# Editing a nanobody against a Halobacteriales DUF7344 protein

The target is a DUF7344 domain-containing protein from Halobacteriales.

Target sequence: MATLDTIFDLFSKKRRRHALYYLDQQSGTVTVDEVVEYVANHENDATDETIPDEQYDRIELSLRQVHIPKTAEIDSIEYDRNEGEITIQGTPTEFDAIVTVAKVLEHAD

Starting nanobody, numbered sequentially: QLQLQESGPGLVKPSETLSLTCTVSGGSINLSALRWGWIRQPPGKGLEWIGHIGFNGRTKYNPSLENRVTISVDTSKNQFSLKLSSVTAADTAVYYCARVVRVSGGKIKINYRGQGTLVTVSS

This is the structural model for those sequences.
């Protein structure tokens, strides 16, 4: 069972929050490639420009190495590193409440 | 299950515009995380990427076709389309719609592909 400290720690980094916003919209299994695309498009909402390949690759690396593994500290999120897949089932009520408020405060979809 | 189905005329006259529609079912067109595009395979040749549409409606086209191609989305019908103007016999091919994602190194990966529809350019 995830502690409240664990849940708040998940929301402590902007890049990880945007990954969580996408995952909150999904049920079942999604690919890391989807998460990377969403984060690249949304973490800097002031730009209409296509993200350069180098920046996209840096976002992907940090998501694969740091942020996605961190999200799997909640039992409801499982990360299959070999297949590049994330499975989401039945997140805790505290997580759902915090992600909803965070989306509003950050103006995320 | 997500399904993509191409539709449109199978025969187009030279110099006219080839127009195809892809109807998406089993899921919604999502431009925030996914890209939607067109590929083709001319007879006896390999697959050729035409282009795609993604975040904020931004398009990216194959440079060899970019002045003749338009891809657009109608989210209310859950469809996206291809228009290729000024066609010639060289544009005869099997056309596929696809859902794609960007991957490392600026490359594109196909998640799902339609069955394909043959378009013949002929007098």
């Amino acid at each position: 069972m995830a502690t409240l400290d664990t849940i708040f720690d998940l929301f402590s980094k902007k890049r990880r929050r945007h990954a969580l916003y996408y995952l909150d919209q999904q049920s079942g299994t999604v690919t890391v490639d989807e998460v990377v695309e969403y984060v690249a498009n949304h973490e800097n909402d002031a730009t209409d420009e296509t993200i350069p390949d180098e920046q996209y690759d840096r976002i992907e690396l940090s998501l694969r190495q740091v942020h996605i593994p961190k999200t799997a500290e909640i039992d409801s999120i499982e990360y299959d590193r070999n297949e590049g897949e994330i499975t989401i089932q039945g997140t805790p009520t505290e997580f759902d409440a915090i992600v909803t408020v965070a989306k509003v405060l950050e103006h995320a979809d | 299950q997500l399904q993509l189905q191409e539709s449109g005329p199978g025969l187009v006259k030279p110099s006219e515009t080839l127009s195809l529609t892809c109807t998406v079912s089993g899921g919604s067109i999502n431009l925030s995380a996914l890209r939607w595009g067109w590929i083709r395979q001319p007879p006896g040749k390999g697959l050729e990427w035409i282009g795609h549409i993604g975040f904020n409606g931004r398009t990216k086209y194959n440079p060899s076709l970019e002045n003749r191609v338009t891809i657009s989305v109608d989210t209310s019908k859950n469809q996206f389309s291809l228009k290729l103007s000024s066609v010639t016999a060289a544009d005869t091919a099997v056309y596929y719609c696809a859902r794609v994602v960007r991957v490392s190194g600026g490359k594109i990966k196909i998640n799902y592909r339609g069955q394909g529809t043959l378009v013949t350019v002929s007098s």

All structures and outcomes here are model predictions, untested by experiment.

## Arginine 102 to phenylalanine

The binder's Arg102, in CDR3, forms a salt bridge with target Asp53, lies against Tyr56 and hydrogen-bonds to the Ile51 backbone. With phenylalanine there, the mutant is far inferior by the score and has no reliable pose. A neutral ring cannot supply arginine's charge or side-chain hydrogen bonds, which probably explains the loss.

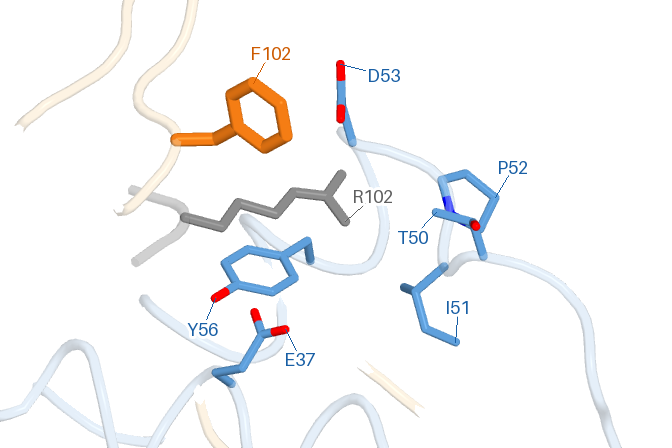
Arginine 102 to phenylalanine, overlaid on the parent's pose, with the old side chain gray, the new one orange and target residues, including Ile51, Asp53 and Tyr56, blue. Only one of the repeated predictions is pictured each time, with dashes for its possible hydrogen bonds; the text goes by what most predictions agree on, which may be fewer bonds.

## Phenylalanine 55 to valine, arginine 58 to tyrosine, arginine 102 to phenylalanine, serine 104 to asparagine

In CDR2, Phe55 touches target Asn41 and His42, and Arg58 meets Asp48 and Glu49. In CDR3, Arg102 pairs with target Asp53 and Ser104 hydrogen-bonds to Glu60. By the score, this mutant is far inferior. It cannot be placed confidently, and the Arg102 edit alone could account for that.

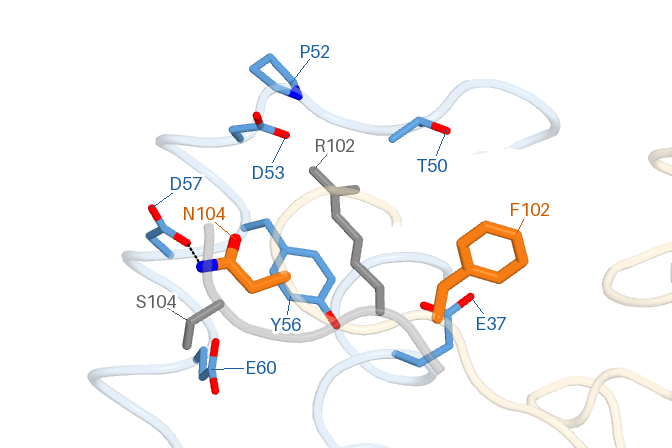
Arginine 102 to phenylalanine and serine 104 to asparagine, near target Asp53, Tyr56 and Glu60.

## Serine 32 to aspartate

Ser32 in CDR1 rests against target Tyr38, and its backbone hydrogen-bonds to Asn41. The mutant is superior by the score and becomes the parent. Asp32 keeps those contacts and adds target His42, while binder Arg58 leaves Glu49. The longer, acidic side chain plausibly suits the polar histidine ring.

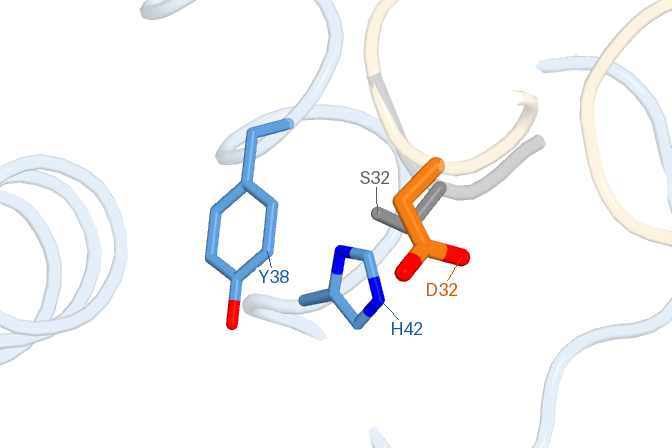
Serine 32 to aspartate, beside target Tyr38 and His42.

## Alanine 33 to phenylalanine

Ala33 in CDR1 sits among target Tyr22, Glu34 and Tyr38. Phenylalanine proves far inferior by the score. The ring reaches target Asn41 and His42, the pose shifts, and binder Asp32 loses its hydrogen bond to the former and its contact with the latter. The site seems too tight for a ring.

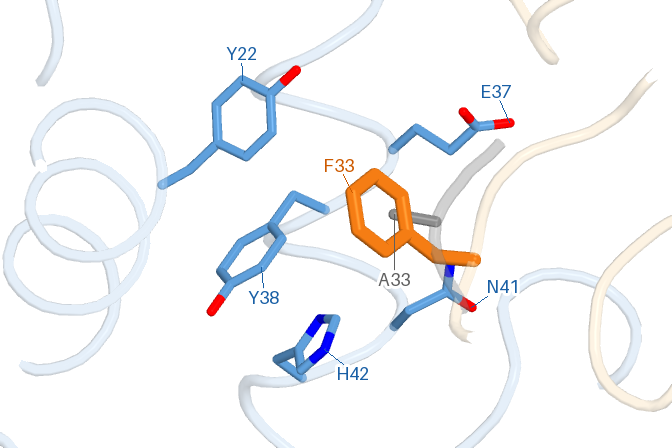
Alanine 33 to phenylalanine, with the parent overlaid on the new pose, near target Tyr22, Tyr38 and His42.

## Arginine 35 to tyrosine

Arg35 in CDR1 makes a salt bridge with target Glu37. By the score the tyrosine mutant is superior, and it is carried forward. Tyr35 both hydrogen-bonds to Glu37 and lies against it, which may fit better than a flexible charge pair. Elsewhere, binder Asn30, Arg58 and Arg102 gain contacts with target Tyr22, Glu49 and Glu37, respectively.

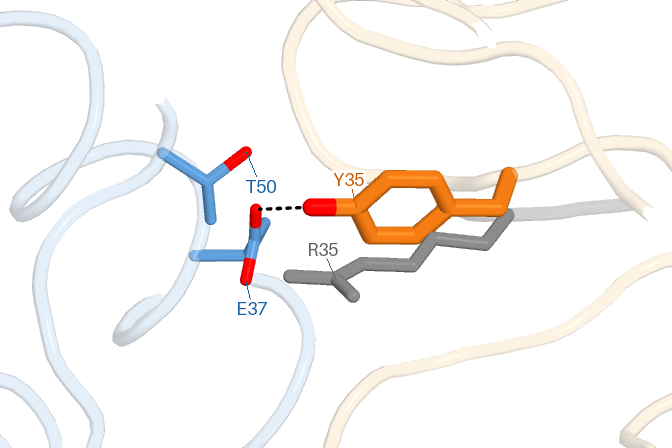
Arginine 35 to tyrosine, with target Glu37 and Thr50.

## Serine 104 to histidine

In this parent, Ser104 only grazes target Tyr56, Asp57 and Glu60. The result is inferior by the score. His104 settles against Tyr56, while binder Arg102 trades its bonds to target Ile51 and Asp53 for salt bridges with Asp33 and Glu60. Displacing that arginine is the likely cost.

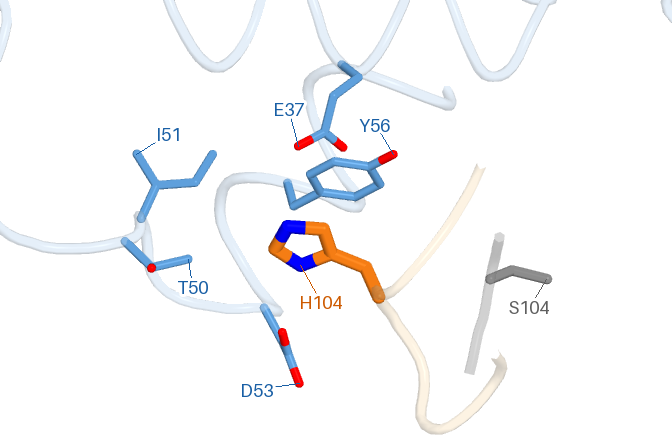
Serine 104 to histidine, with the parent overlaid on the new pose, near target Ile51, Asp53 and Tyr56.

## Asparagine 30 to serine, leucine 34 to histidine, valine 103 to threonine, serine 104 to histidine

In CDR1, Asn30 hydrogen-bonds to target Tyr22 and Leu34 touches Glu34. In CDR3, Val103 touches target Asp33 and Ser104 makes only glancing contact. The combination is superior by the score, so all four edits enter the parent.

Ser30 has no steady partner, while His34 and Thr103 keep their predecessors' contacts. His104 now lies against target Asp57 and Glu60, hydrogen-bonding to the latter, and binder Arg102 keeps its bonds and adds a salt bridge to Glu37. Histidine 104 alone was inferior, so its effect appears to depend on context, and no single edit can take the credit.

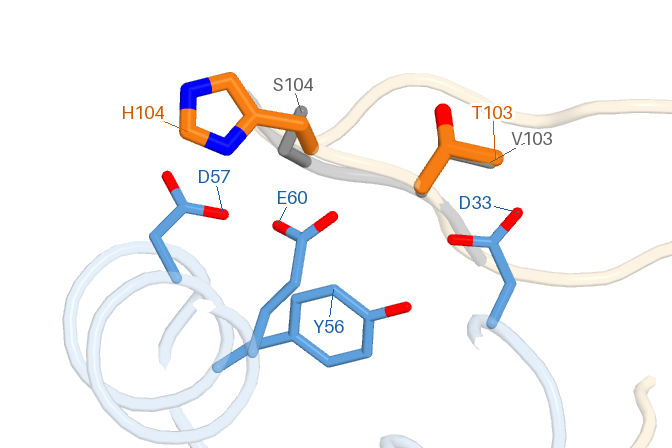
Serine 104 to histidine and valine 103 to threonine, near target Asp33, Asp57 and Glu60.

## Tyrosine 35 to histidine

The binder's Tyr35 leans on target Glu37 and hydrogen-bonds to it. Histidine comes out inferior by the score. It still touches Glu37, but the hydrogen bond is gone, as is binder Arg102's salt bridge to Asp53. The shorter side chain probably cannot match the reach of tyrosine's hydroxyl.

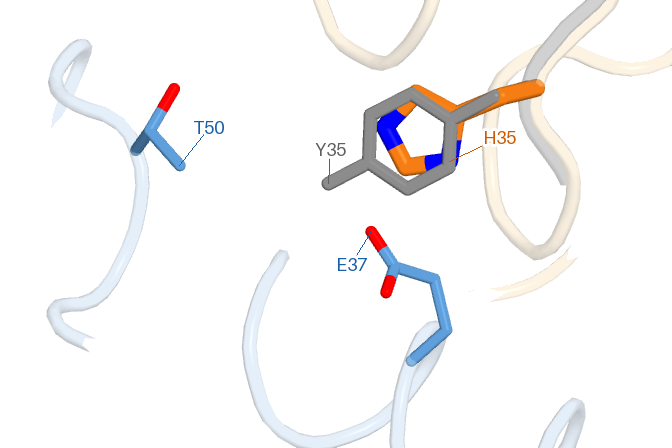
Tyrosine 35 to histidine, with target Glu37 and Thr50.

## Arginine 102 to serine

Binder Arg102 now bridges target Glu37 and Asp53 while holding Ile51 and Tyr56. By the score, serine is far inferior. Ser102 makes only a hydrogen bond to Glu37, suggesting that polarity without length and charge is not enough in this acidic patch.

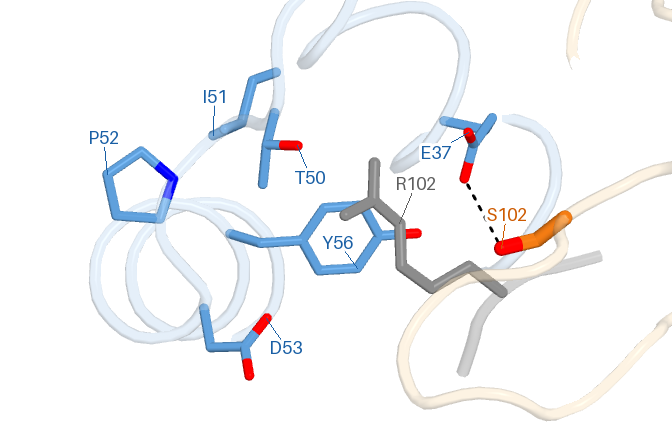
Arginine 102 to serine, among target Glu37, Ile51, Asp53 and Tyr56.

## Leucine 31 to valine, asparagine 56 to valine, arginine 102 to tyrosine, threonine 103 to arginine

Binder Leu31 and Asn56 brush target Asn41 and Thr47, respectively. Binder Arg102 spans Glu37 and Asp53, and its neighbor Thr103 touches target Asp33. The mutant is far inferior by the score, with no dependable pose. Losing Arg102 is the likeliest cause, though the other edits may contribute.

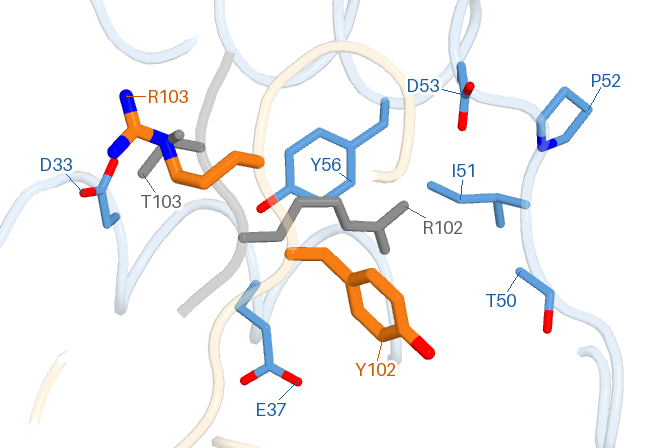
Arginine 102 to tyrosine and threonine 103 to arginine, near target Asp33, Glu37 and Asp53.

## Aspartate 32 to asparagine, phenylalanine 55 to proline, arginine 102 to lysine, glycine 106 to threonine

Binder Asp32 and Phe55 both meet target Asn41 and His42. In CDR3, Arg102 pairs with target Asp53, which Gly106 just skims. Together the edits are far inferior by the score. The pose is uncertain, so contacts cannot show which is responsible.

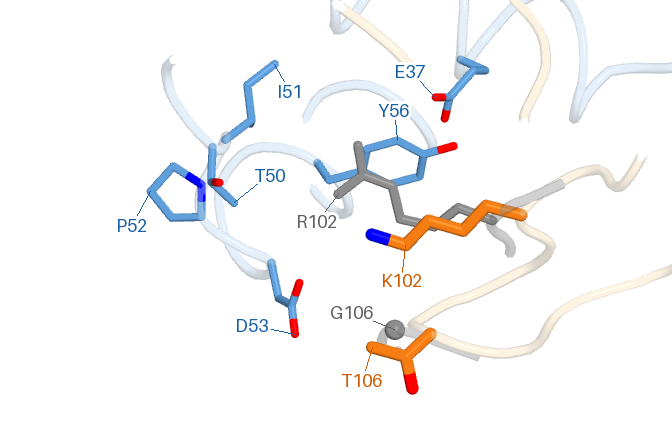
Arginine 102 to lysine and glycine 106 to threonine, near target Glu37, Asp53 and Tyr56.

## Phenylalanine 55 to threonine

Phe55 in CDR2 lies across target Asn41 and His42. Threonine leaves the design inferior by the score. It retains Asn41 but not His42, and binder Arg58 loses its hydrogen bond to the Thr47 backbone. The broad ring probably covers this stretch of helix better.

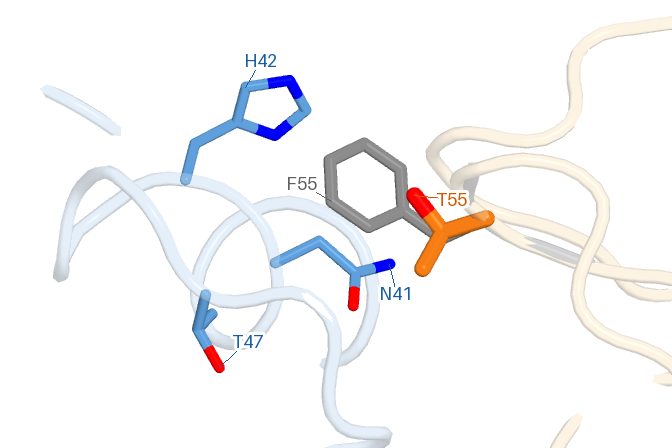
Phenylalanine 55 to threonine, beside target Asn41, His42 and Thr47.

## Asparagine 56 to tyrosine

Asn56 in CDR2 has only slight contact with target Thr47. The tyrosine mutant is far inferior by the score, and no trustworthy pose emerges. Crowding is possible, but the parent's contacts do not explain so large an effect.

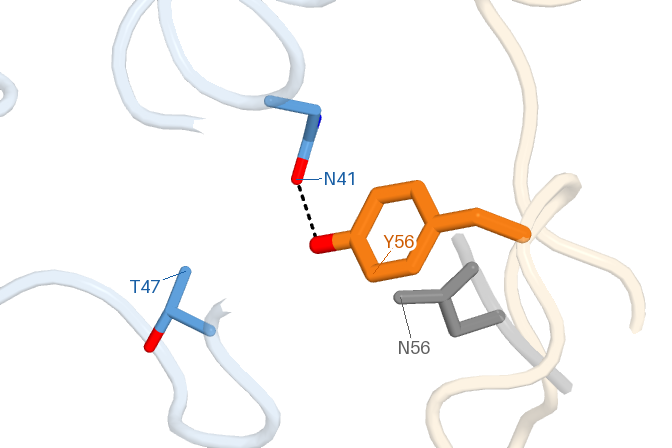
Asparagine 56 to tyrosine, near target Asn41 and Thr47.

## Histidine 104 to isoleucine

The binder's His104 touches target Asp57 and hydrogen-bonds to Glu60. By the score, isoleucine is far inferior, and the binder's placement becomes unreliable. A branched hydrocarbon cannot make that bond and presumably sits poorly among carboxylates.

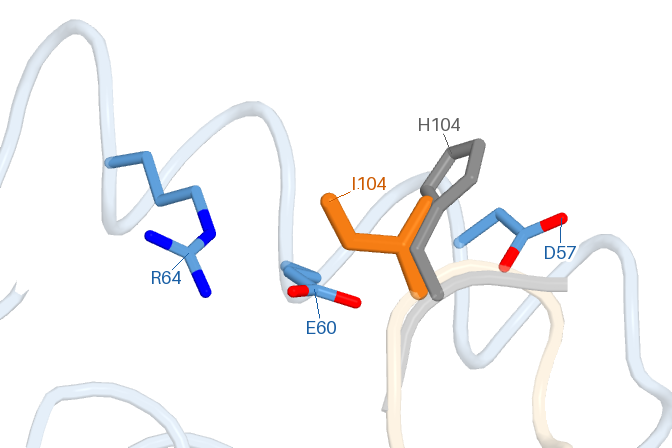
Histidine 104 to isoleucine, with target Asp57, Glu60 and Arg64.

## Arginine 102 to lysine

The side chain of binder Arg102 links target Glu37, Asp53 and the Ile51 backbone. Lysine is far inferior by the score and yields no convincing pose. Positive charge alone is apparently insufficient: arginine's flat guanidinium group can span several partners in a way that lysine's compact amine may not.

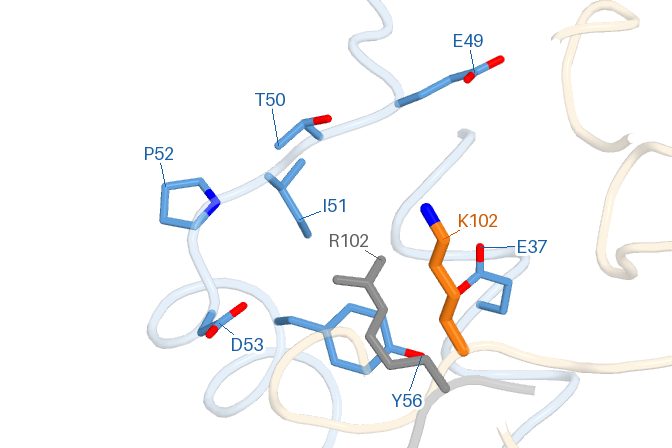
Arginine 102 to lysine, among target Glu37, Ile51, Asp53 and Tyr56.

## Glycine 106 to lysine

Gly106 in CDR3 lies just within reach of target Asp53. This mutant is far inferior by the score. Lys106 forms a salt bridge with Asp53, while binder Arg102 loses its own, along with its hydrogen bonds to target Ile51 and Tyr56. The lysine seems to compete with the arginine, and losing glycine's flexibility may also matter.

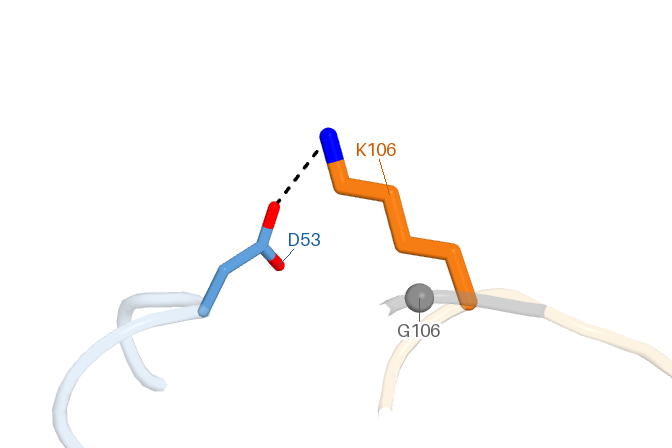
Glycine 106 to lysine, beside target Asp53.

## Alanine 33 to tyrosine

Binder Ala33 is tucked against target Tyr22, Glu34 and Tyr38. With tyrosine, the design is far inferior by the score and lacks a credible pose. As with phenylalanine, bulk is the probable obstacle.

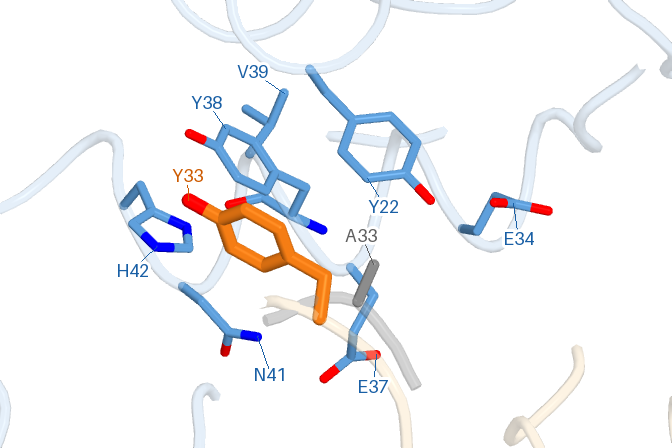
Alanine 33 to tyrosine, overlaid on the parent's pose, near target Tyr22, Glu34 and Tyr38.

## Aspartate 32 to tyrosine, alanine 33 to phenylalanine, arginine 58 to lysine, glycine 106 to leucine

Binder Asp32 and Ala33 share target Tyr38, Arg58 hydrogen-bonds to the target backbone at Thr47 and Asp48, and Gly106 skirts target Asp53. By the score, the mutant is far inferior. Its pose is unresolved. Phenylalanine 33 was harmful alone and may be so again, but the edits cannot be separated.

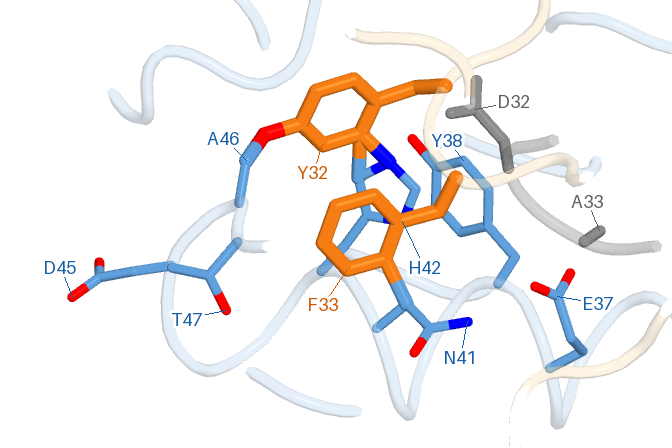
Aspartate 32 to tyrosine and alanine 33 to phenylalanine, near target Tyr38, Asn41 and His42.

## The final design and what the target wants

The best design comes from the mutant that edits positions 30, 34, 103 and 104 together. It carries Ser30, Asp32, His34, Tyr35, Thr103 and His104, has a confidently predicted interface, and is far superior to the start by the score.

Final sequence: QLQLQESGPGLVKPSETLSLTCTVSGGSISLDAHYWGWIRQPPGKGLEWIGHIGFNGRTKYNPSLENRVTISVDTSKNQFSLKLSSVTAADTAVYYCARVVRTHGGKIKINYRGQGTLVTVSS

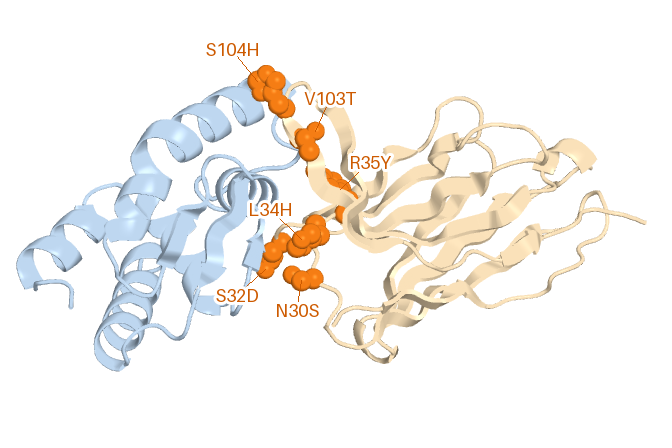
The final complex, with the target pale blue, the binder pale orange and side chains that differ from the start as orange spheres.

Against this acidic surface, the predictions favor well-placed hydrogen bonds over positive charge as such. Above all they favor arginine at binder position 102, reaching target Glu37, Asp53 and the Ile51 backbone. Along the target helix from Glu34 to His42, they prefer a binder with aspartate at 32, a small alanine at 33, tyrosine at 35 and phenylalanine at 55. Histidine at 104 suits target Asp57 and Glu60 when its companion edits are present. Binder Arg58 holds the target loop at Thr47 and Asp48, though no mutant tests it alone.

The predictions disfavor replacing binder Arg102, even with lysine, or adding a rival positive charge at 106. They also argue against aromatic bulk at 33 or 56 and a hydrophobic side chain such as isoleucine at 104.